# Fitting a nanobody to the surface of CutA

How does a protein grip a surface where acidic side chains lie among aromatic and aliphatic ones? Covering nonpolar groups is favorable, but covering a carboxylate strips away its water, a cost the new interface has to repay. This is the problem posed by a site on the divalent-cation tolerance protein CutA from Pseudomonadota.

Target sequence: MSHSDSDIIIVFTTVDSVRDARSIARMLVEEGLAACVQIDQVRSVFEWDDVVDENLEFKMSIKTVSENFSVIEEKILEVHPYELPEIISIPVVHSYGPFADWVEQKCLNDDYSDNE

Starting nanobody (VHH): QVQLVESGGGLVQPGGSLRLSCAASGFSVSDTSFLYLGWFRQAPGQGLEAVAAILVRSGSTYYADSVKGRFTISRDNSKNTLYLQMNSLRAEDTAVYYCAAERKQGVAGEPPEVYWGQGTLVTVSS

Here is the predicted structure of the unmutated complex.
Amino acid sequence: MSHSDSDIIIVFTTVDSVRDARSIARMLVEEGLAACVQIDQVRSVFEWDDVVDENLEFKMSIKTVSENFSVIEEKILEVHPYELPEIISIPVVHSYGPFADWVEQKCLNDDYSDNE
Amino acid sequence: QVQLVESGGGLVQPGGSLRLSCAASGFSVSDTSFLYLGWFRQAPGQGLEAVAAILVRSGSTYYADSVKGRFTISRDNSKNTLYLQMNSLRAEDTAVYYCAAERKQGVAGEPPEVYWGQGTLVTVSS
């Protein structure tokens, strides 16, 4: 029995309203694309149009499986309010086994992989 | 310069149909720098109500509960035009109808840029 298929990732994206963060989070969980989404308020510092600016944003930490990244990316791009949204992921190197199993169970979606 | 011009409003009897058009210029109705294209309406003495929307990237559509099954939003990329087909019209559909387009934000903290047409009056009366 292989345990190397624990390909859990965290996908990050960021919006500037809690309403948009909650709407995207609900969509991803209801469609079985993510097991859970955590929303944090953050202060972002970045350069845009040659000006360094600061804004409060809502960072979304999406617990999912690597197989879902492309579908999650497209679903986010469909509704994301930014012209250039952050959509990146990191691998989960180690995880508590029962939690990893729960994430995989919540993201088990054979119909989704066949349809897109 | 982004512009939206509505047409197709008028007087119609209950149960009738109208098709509203919204000619876009300064951008393509398929331009993914925009988030959605939509129709809003305002009845006399009422606030603004969202009627229907298309997400530009996917073409997915959304409708207010009051118009589901009766109204259809669509777009024609070759004519750069957004449409609202209104069937089974009722007196309560009487309103000024506005076309709108929301441009995506360049950065966090920017207010969304929403472009509006001038509106077209629809009157449903026997």

All structures and binding effects described here are predicted by computation, and none has been measured. Residues are numbered sequentially along each chain, not by an antibody scheme.

The nanobody starts with all three binding loops (CDRs) on the target. L35 in CDR1 and L55, R57 and S58 in CDR2 meet a helical stretch of CutA that carries E74, L77, E78 and V79. CDR3 reaches the target's loop residues D16, P81, Y82 and E83 and its strand residues F46, W48, N55 and E57. Each variant is made from the best design so far and compared with it.

## 1. A108Y

Replacing A108 in CDR3 with tyrosine sharply reduces predicted binding. The alanine lies against target N55 and E57, and its backbone hydrogen-bonds to N55. With tyrosine, the nanobody cannot be placed reliably, so there are no new contacts to interpret. A plausible inference is that the ring is too large for the space beside the strands.

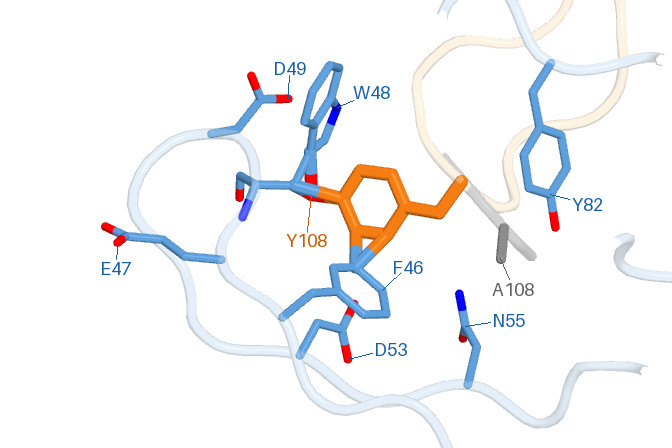
A108Y near target F46, W48, N55 and Y82, with the old side chain in gray, the new one in orange and target residues in blue. The close-ups each come from a single predicted structure, whose polar contacts are dashed; the text goes by what most predictions agree on, which may be fewer bonds.

## 2. V107R

The CDR3 mutation V107R is predicted to boost binding. Valine rests on the target's aromatic pair, F46 and W48. Arginine keeps that packing and adds a salt bridge to target D53, while binder A108 gains contact with target Y82.

Arginine seems suited to this mixed patch because its hydrocarbon stem can lie along the rings while its charged tip reaches a carboxylate. The variant becomes the best design so far, and R107 is carried forward.

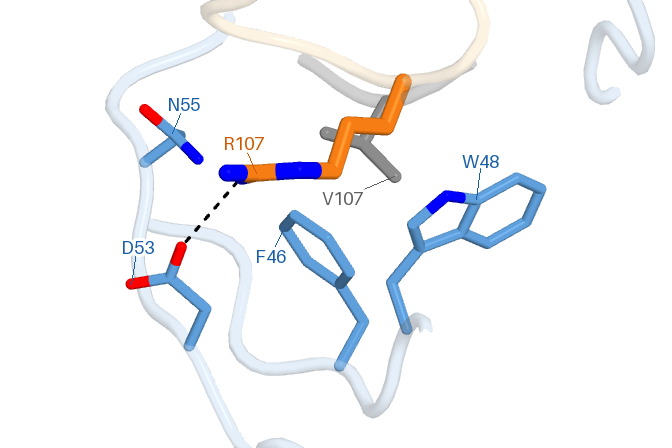
V107R with target F46, W48, D53 and N55.

## 3. R57Y and R107G

With R57Y in CDR2 and R107G in CDR3, the variant ranks worse. Tyrosine covers target E74, L77 and E78 as R57 does, but a hydrogen bond to E74 replaces the salt bridge. Glycine gives up F46, W48 and D53 and only grazes target Y82. Binder A108 also loses Y82, and binder E110 comes close to the like-charged target D49. Both mutations remove a charge pair, and either could account for the decline.

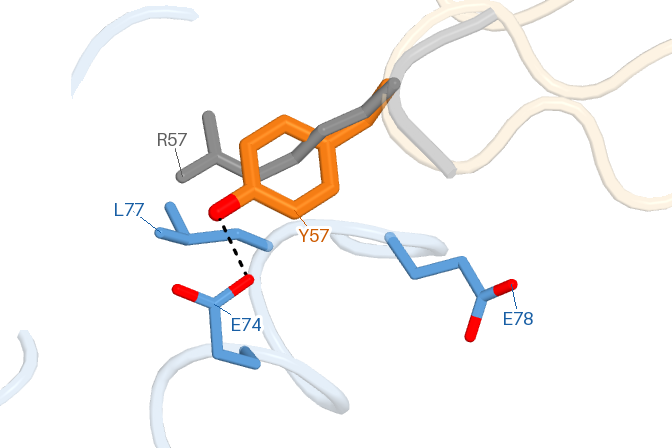
R57Y beside target E74, L77 and E78.

## 4. S33A

Predicted binding is essentially unchanged by S33A in CDR1. Serine only brushes target E83, and alanine has no consistent partner, which suggests that the hydroxyl contributes little at this edge of the interface. S33 is retained.

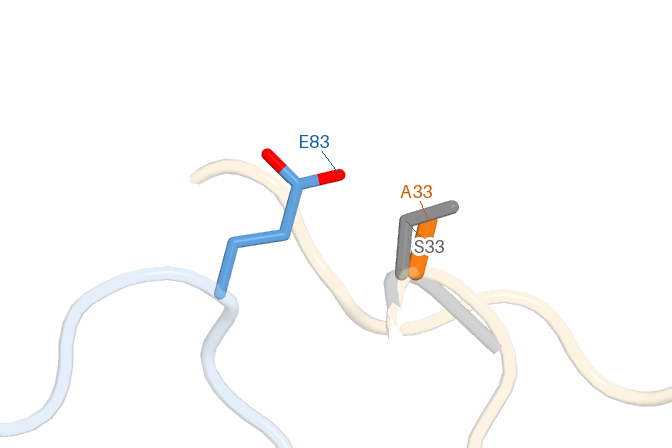
S33A and target E83.

## 5. R57Y and R107N

Pairing R57Y with R107N gives a variant that scores below the best design so far. Y57 still lies on target E74, L77 and E78, and N107 still lies on F46 and W48, but the salt bridges to E74 and D53 are gone. Since the packing partners survive, lost charge pairing is the likely cause, though the variant cannot divide the cost between the two positions.

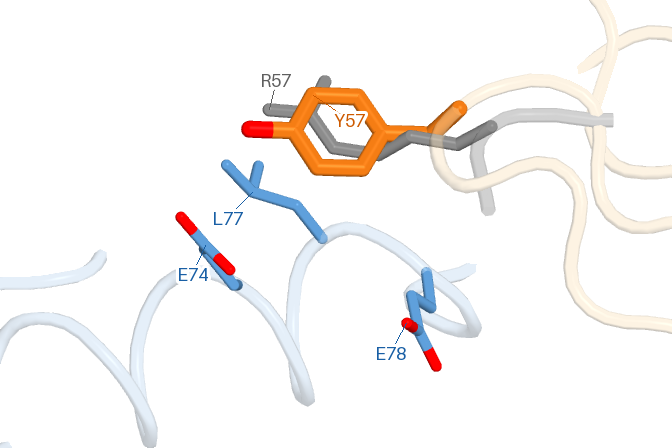
R57Y against the target helix at E74, L77 and E78.

## 6. L55R

Predicted affinity falls steeply when L55 in CDR2 becomes arginine. Leucine touches target E78, whereas the arginine variant has no dependable binding mode. One might expect a positive charge to pair with that glutamate, but a nearby acid does not guarantee a salt bridge. The longer side chain may lack the room or the direction to form one.

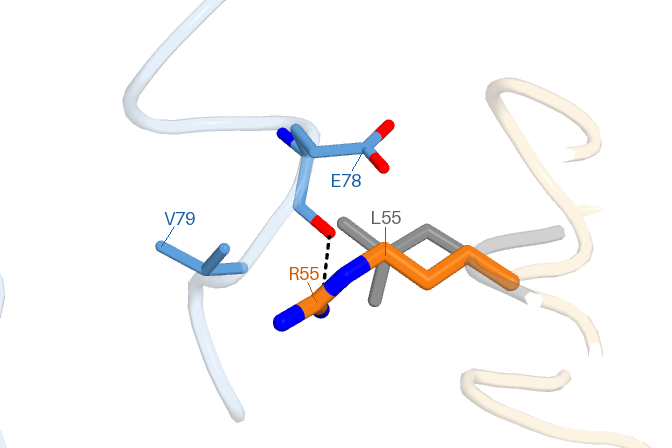
L55R with target E78 and V79.

## 7. A108G and G109E

Together, the CDR3 mutations A108G and G109E are predicted to diminish binding. Position 108 loses its backbone hydrogen bond to target N55 and its packing against E57 and Y82, leaving faint contact with F46 and N55. Position 109 loses its backbone hydrogen bond to target D16 and puts a carboxylate near target D49. Binder R107 switches its salt bridge from D53 to E57 and picks up Y82.

Greater flexibility and charge repulsion could both unsettle the loop, and their effects are not separated here.

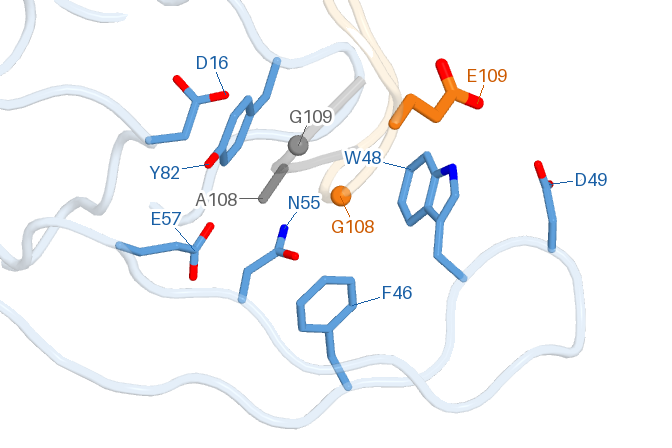
A108G and G109E among target D16, F46, D49, N55, E57 and Y82.

## 8. G106P and R107G

The variant carrying G106P and R107G in CDR3 ranks worse. Proline, like the glycine it replaces, only skims target W48 and E83. Glycine at 107 keeps no lasting contact, so the arginine's aromatic packing and its bridge to target D53 disappear. That loss is the more visible explanation, although proline may also constrain the backbone unfavorably.

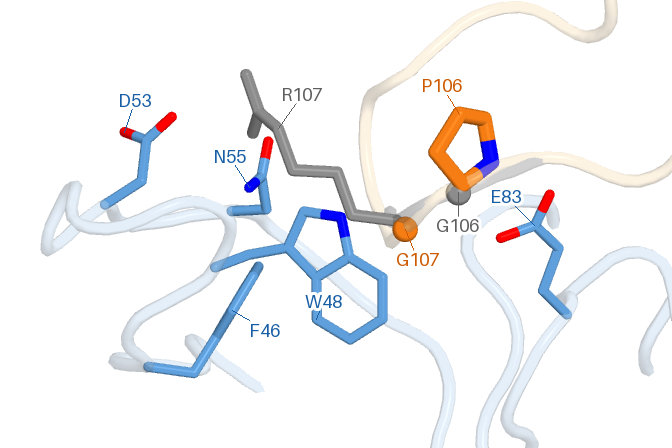
G106P and R107G with target F46, W48, D53, N55 and E83.

## 9. G106L

G106L scores about level with the best design so far. Leucine makes the same glancing contact with target W48 and E83 as glycine does. There appears to be room for a side chain here, but no pocket to reward a nonpolar one. G106 stays.

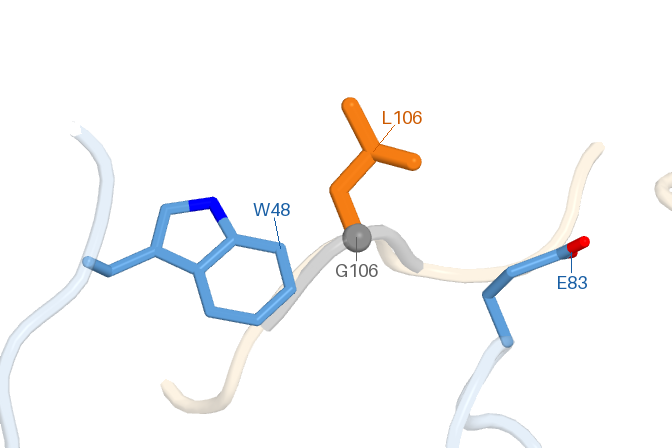
G106L near target W48 and E83.

## 10. Q105L and G109H

Predicted binding is greatly reduced by Q105L with G109H, both in CDR3. Leucine preserves the glutamine's main-chain hydrogen bonds with target P81 and E83 and its packing on P81 and Y82, but loses the hydrogen bond to D16. Histidine trades the glycine's backbone bond to D16 for hydrogen bonds to target E57 and Y82, and it leans on Y82. Elsewhere, binder S60 gains a hydrogen bond to target E78, and binder A108 loses its bond to N55.

New hydrogen bonds need not make up for old ones. Both mutations take a partner away from D16, and leaving that carboxylate unsatisfied may be costly.

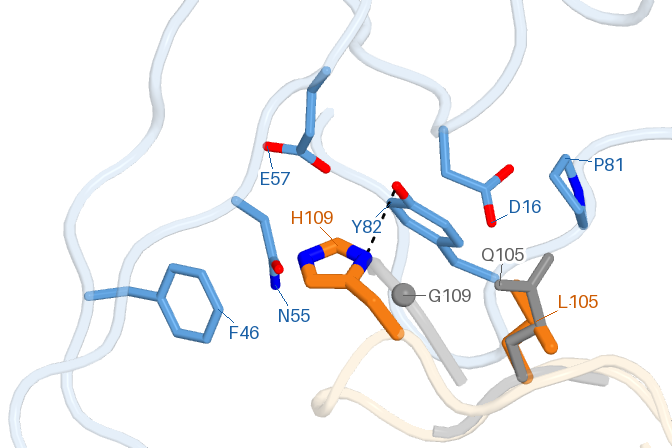
Q105L and G109H with target D16, N55, E57, P81 and Y82.

## 11. Q105F

Q105F ranks far worse than the best design so far. Glutamine links target D16 to the P81–E83 loop, and no trustworthy complex emerges with phenylalanine in its place. The ring is bulkier and cannot donate a hydrogen bond to D16. Either property might matter, but without a reliable structure the cause remains uncertain.

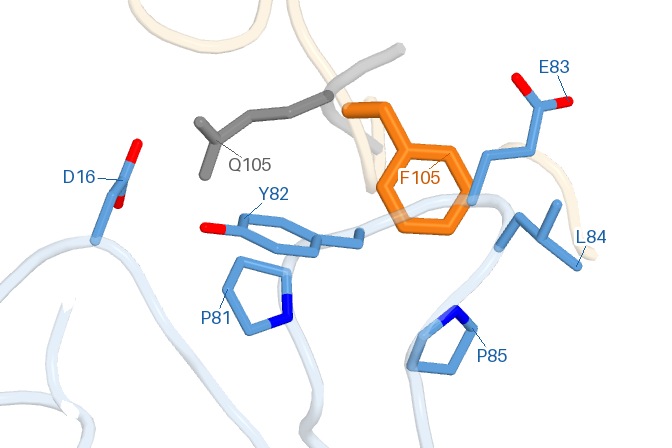
Q105F laid onto the earlier design's pose, with target D16, P81, Y82, E83, L84 and P85.

## 12. R57Q

When R57 in CDR2 becomes glutamine, predicted affinity falls. Arginine extends across target E74, L77 and E78 and forms a salt bridge with E74, while the shorter, neutral glutamine touches only L77. This single mutation shows that position 57 matters in its own right, probably through both reach and charge.

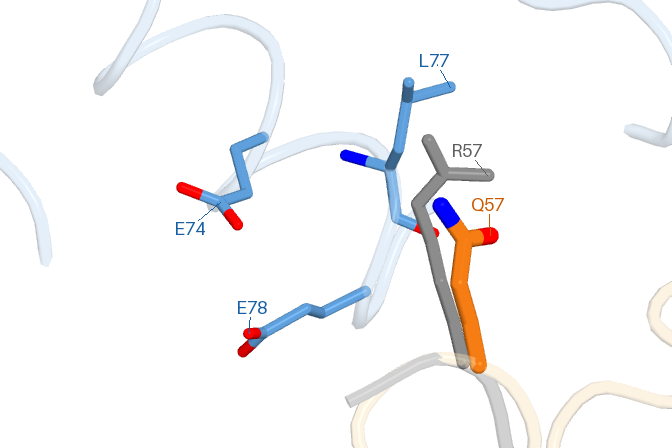
R57Q beside target E74, L77 and E78.

## 13. K104R

Predicted binding is improved by K104R in CDR3. Lysine lies against target P81, Y82 and E83. Arginine keeps Y82 and E83, lets go of P81, and hydrogen-bonds to the target backbone at L77 and H80, where the helix gives way to a loop.

Both side chains are positive, so the gain probably comes from geometry. The flat guanidinium group spreads its donors widely enough to span neighboring backbone carbonyls. R104 joins R107 in the best design so far.

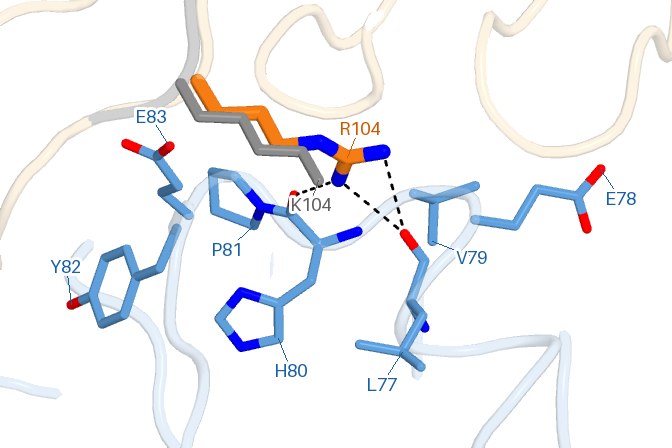
K104R with the target segment from L77 through H80 to E83.

## 14. L35F and S58T

Combining L35F in CDR1 with S58T in CDR2 is predicted to diminish binding greatly. Phenylalanine sits on target V79 as leucine does, and threonine keeps the packing and hydrogen bond that serine now has with target E78. The only contact lost is between binder R57 and E78, which hardly explains so large a drop. Both mutations add bulk, so crowding against the helix is possible, but neither is tested alone.

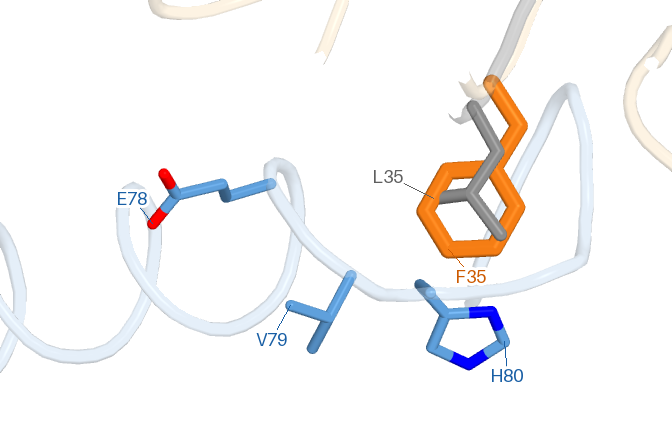
L35F with target E78, V79 and H80.

## 15. R57Y and R107G with R104 present

Applied to the design that carries R104, the pair R57Y and R107G scores below its parent. Tyrosine again keeps the helix packing and exchanges the salt bridge to target E74 for a hydrogen bond. Glycine loses target W48 and D53 and has only marginal contact with D16 and Y82, while binder A108 slips off Y82. The arginine at 104 apparently does not make this pair of substitutions tolerable.

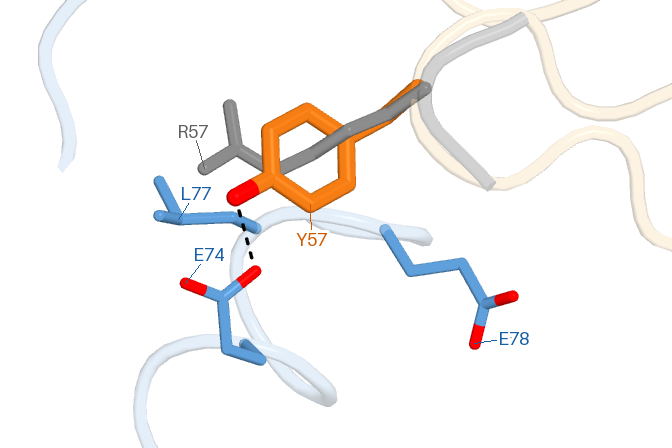
R57Y and the target's helical residues E74, L77 and E78.

## 16. Q105K and A108P

With Q105K and A108P in CDR3, predicted affinity rises. Lysine keeps the main-chain hydrogen bonds with target P81 and E83 and the contact with Y82. It also lies against D16, forming a salt bridge where glutamine makes a hydrogen bond. Packing against P81 passes from position 105 to binder R104. Proline keeps the alanine's contacts with target N55, E57 and Y82, adds F46, and restores the backbone hydrogen bond to N55 that the parent lacks.

Lysine plausibly offers D16 a stronger partner, while proline may fill a shallow space and stiffen the loop. Neither can take the credit alone, and both are carried forward.

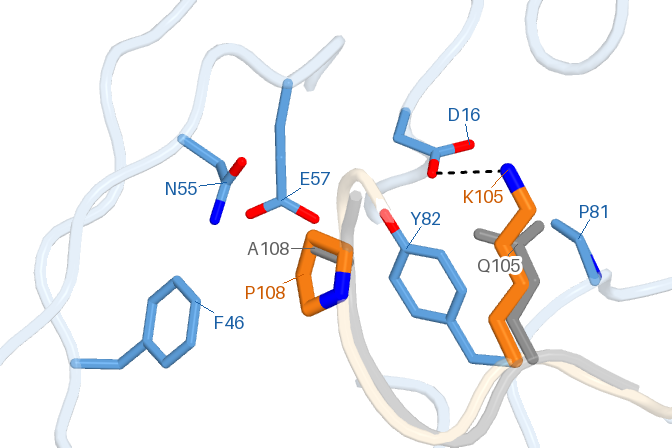
Q105K and A108P with target D16, F46, N55, E57, P81 and Y82.

## The resulting design

The best design overall carries K104R, Q105K, V107R and A108P. It ranks far better than the starting nanobody, and its interface is predicted with moderate confidence.

Final sequence: QVQLVESGGGLVQPGGSLRLSCAASGFSVSDTSFLYLGWFRQAPGQGLEAVAAILVRSGSTYYADSVKGRFTISRDNSKNTLYLQMNSLRAEDTAVYYCAAERRKGRPGEPPEVYWGQGTLVTVSS

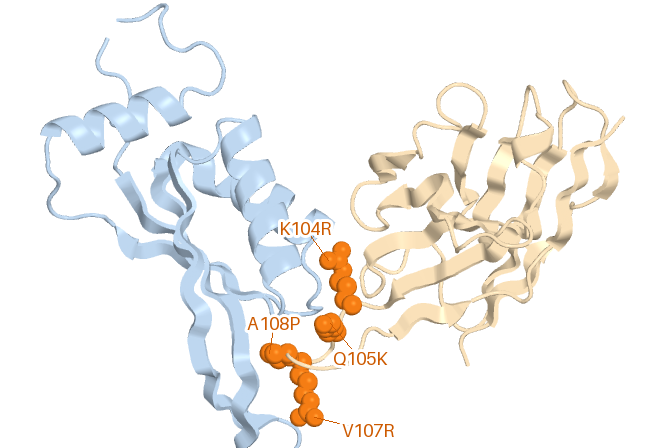
The whole final complex, with CutA in pale blue, the nanobody in pale orange and the side chains that differ from the start as orange spheres.

## What this target wants from a binder

The predictions favor long, positive side chains that reach a specific acid while packing against its neighbors. Binder R57 pairs with target E74 along the helix, K105 pairs with D16 beside Y82, and R107 pairs with D53 beside W48. At binder position 104 they prefer arginine to lysine, apparently for its hydrogen bonds to the target backbone.

Around these anchors, they favor compact residues and intact main-chain hydrogen bonds. Binder position 105 bonds to target P81 and E83, P108 bonds to N55, and G109 bonds to D16. Along the target helix, the favored design keeps binder L35, L55 and S58. Binder positions 33 and 106 are peripheral and indifferent to the single mutations tried.

The predictions argue against aromatic rings at binder positions 105 and 108, and against removing the arginines at 57 and 107. From paired mutations only, they also caution against enlarging 35 and 58 together, placing an acid near target D49, and leaving target D16 without a partner. Positive charge alone is not enough, as L55R shows: it is favored where the side chain fits and can reach an acceptor.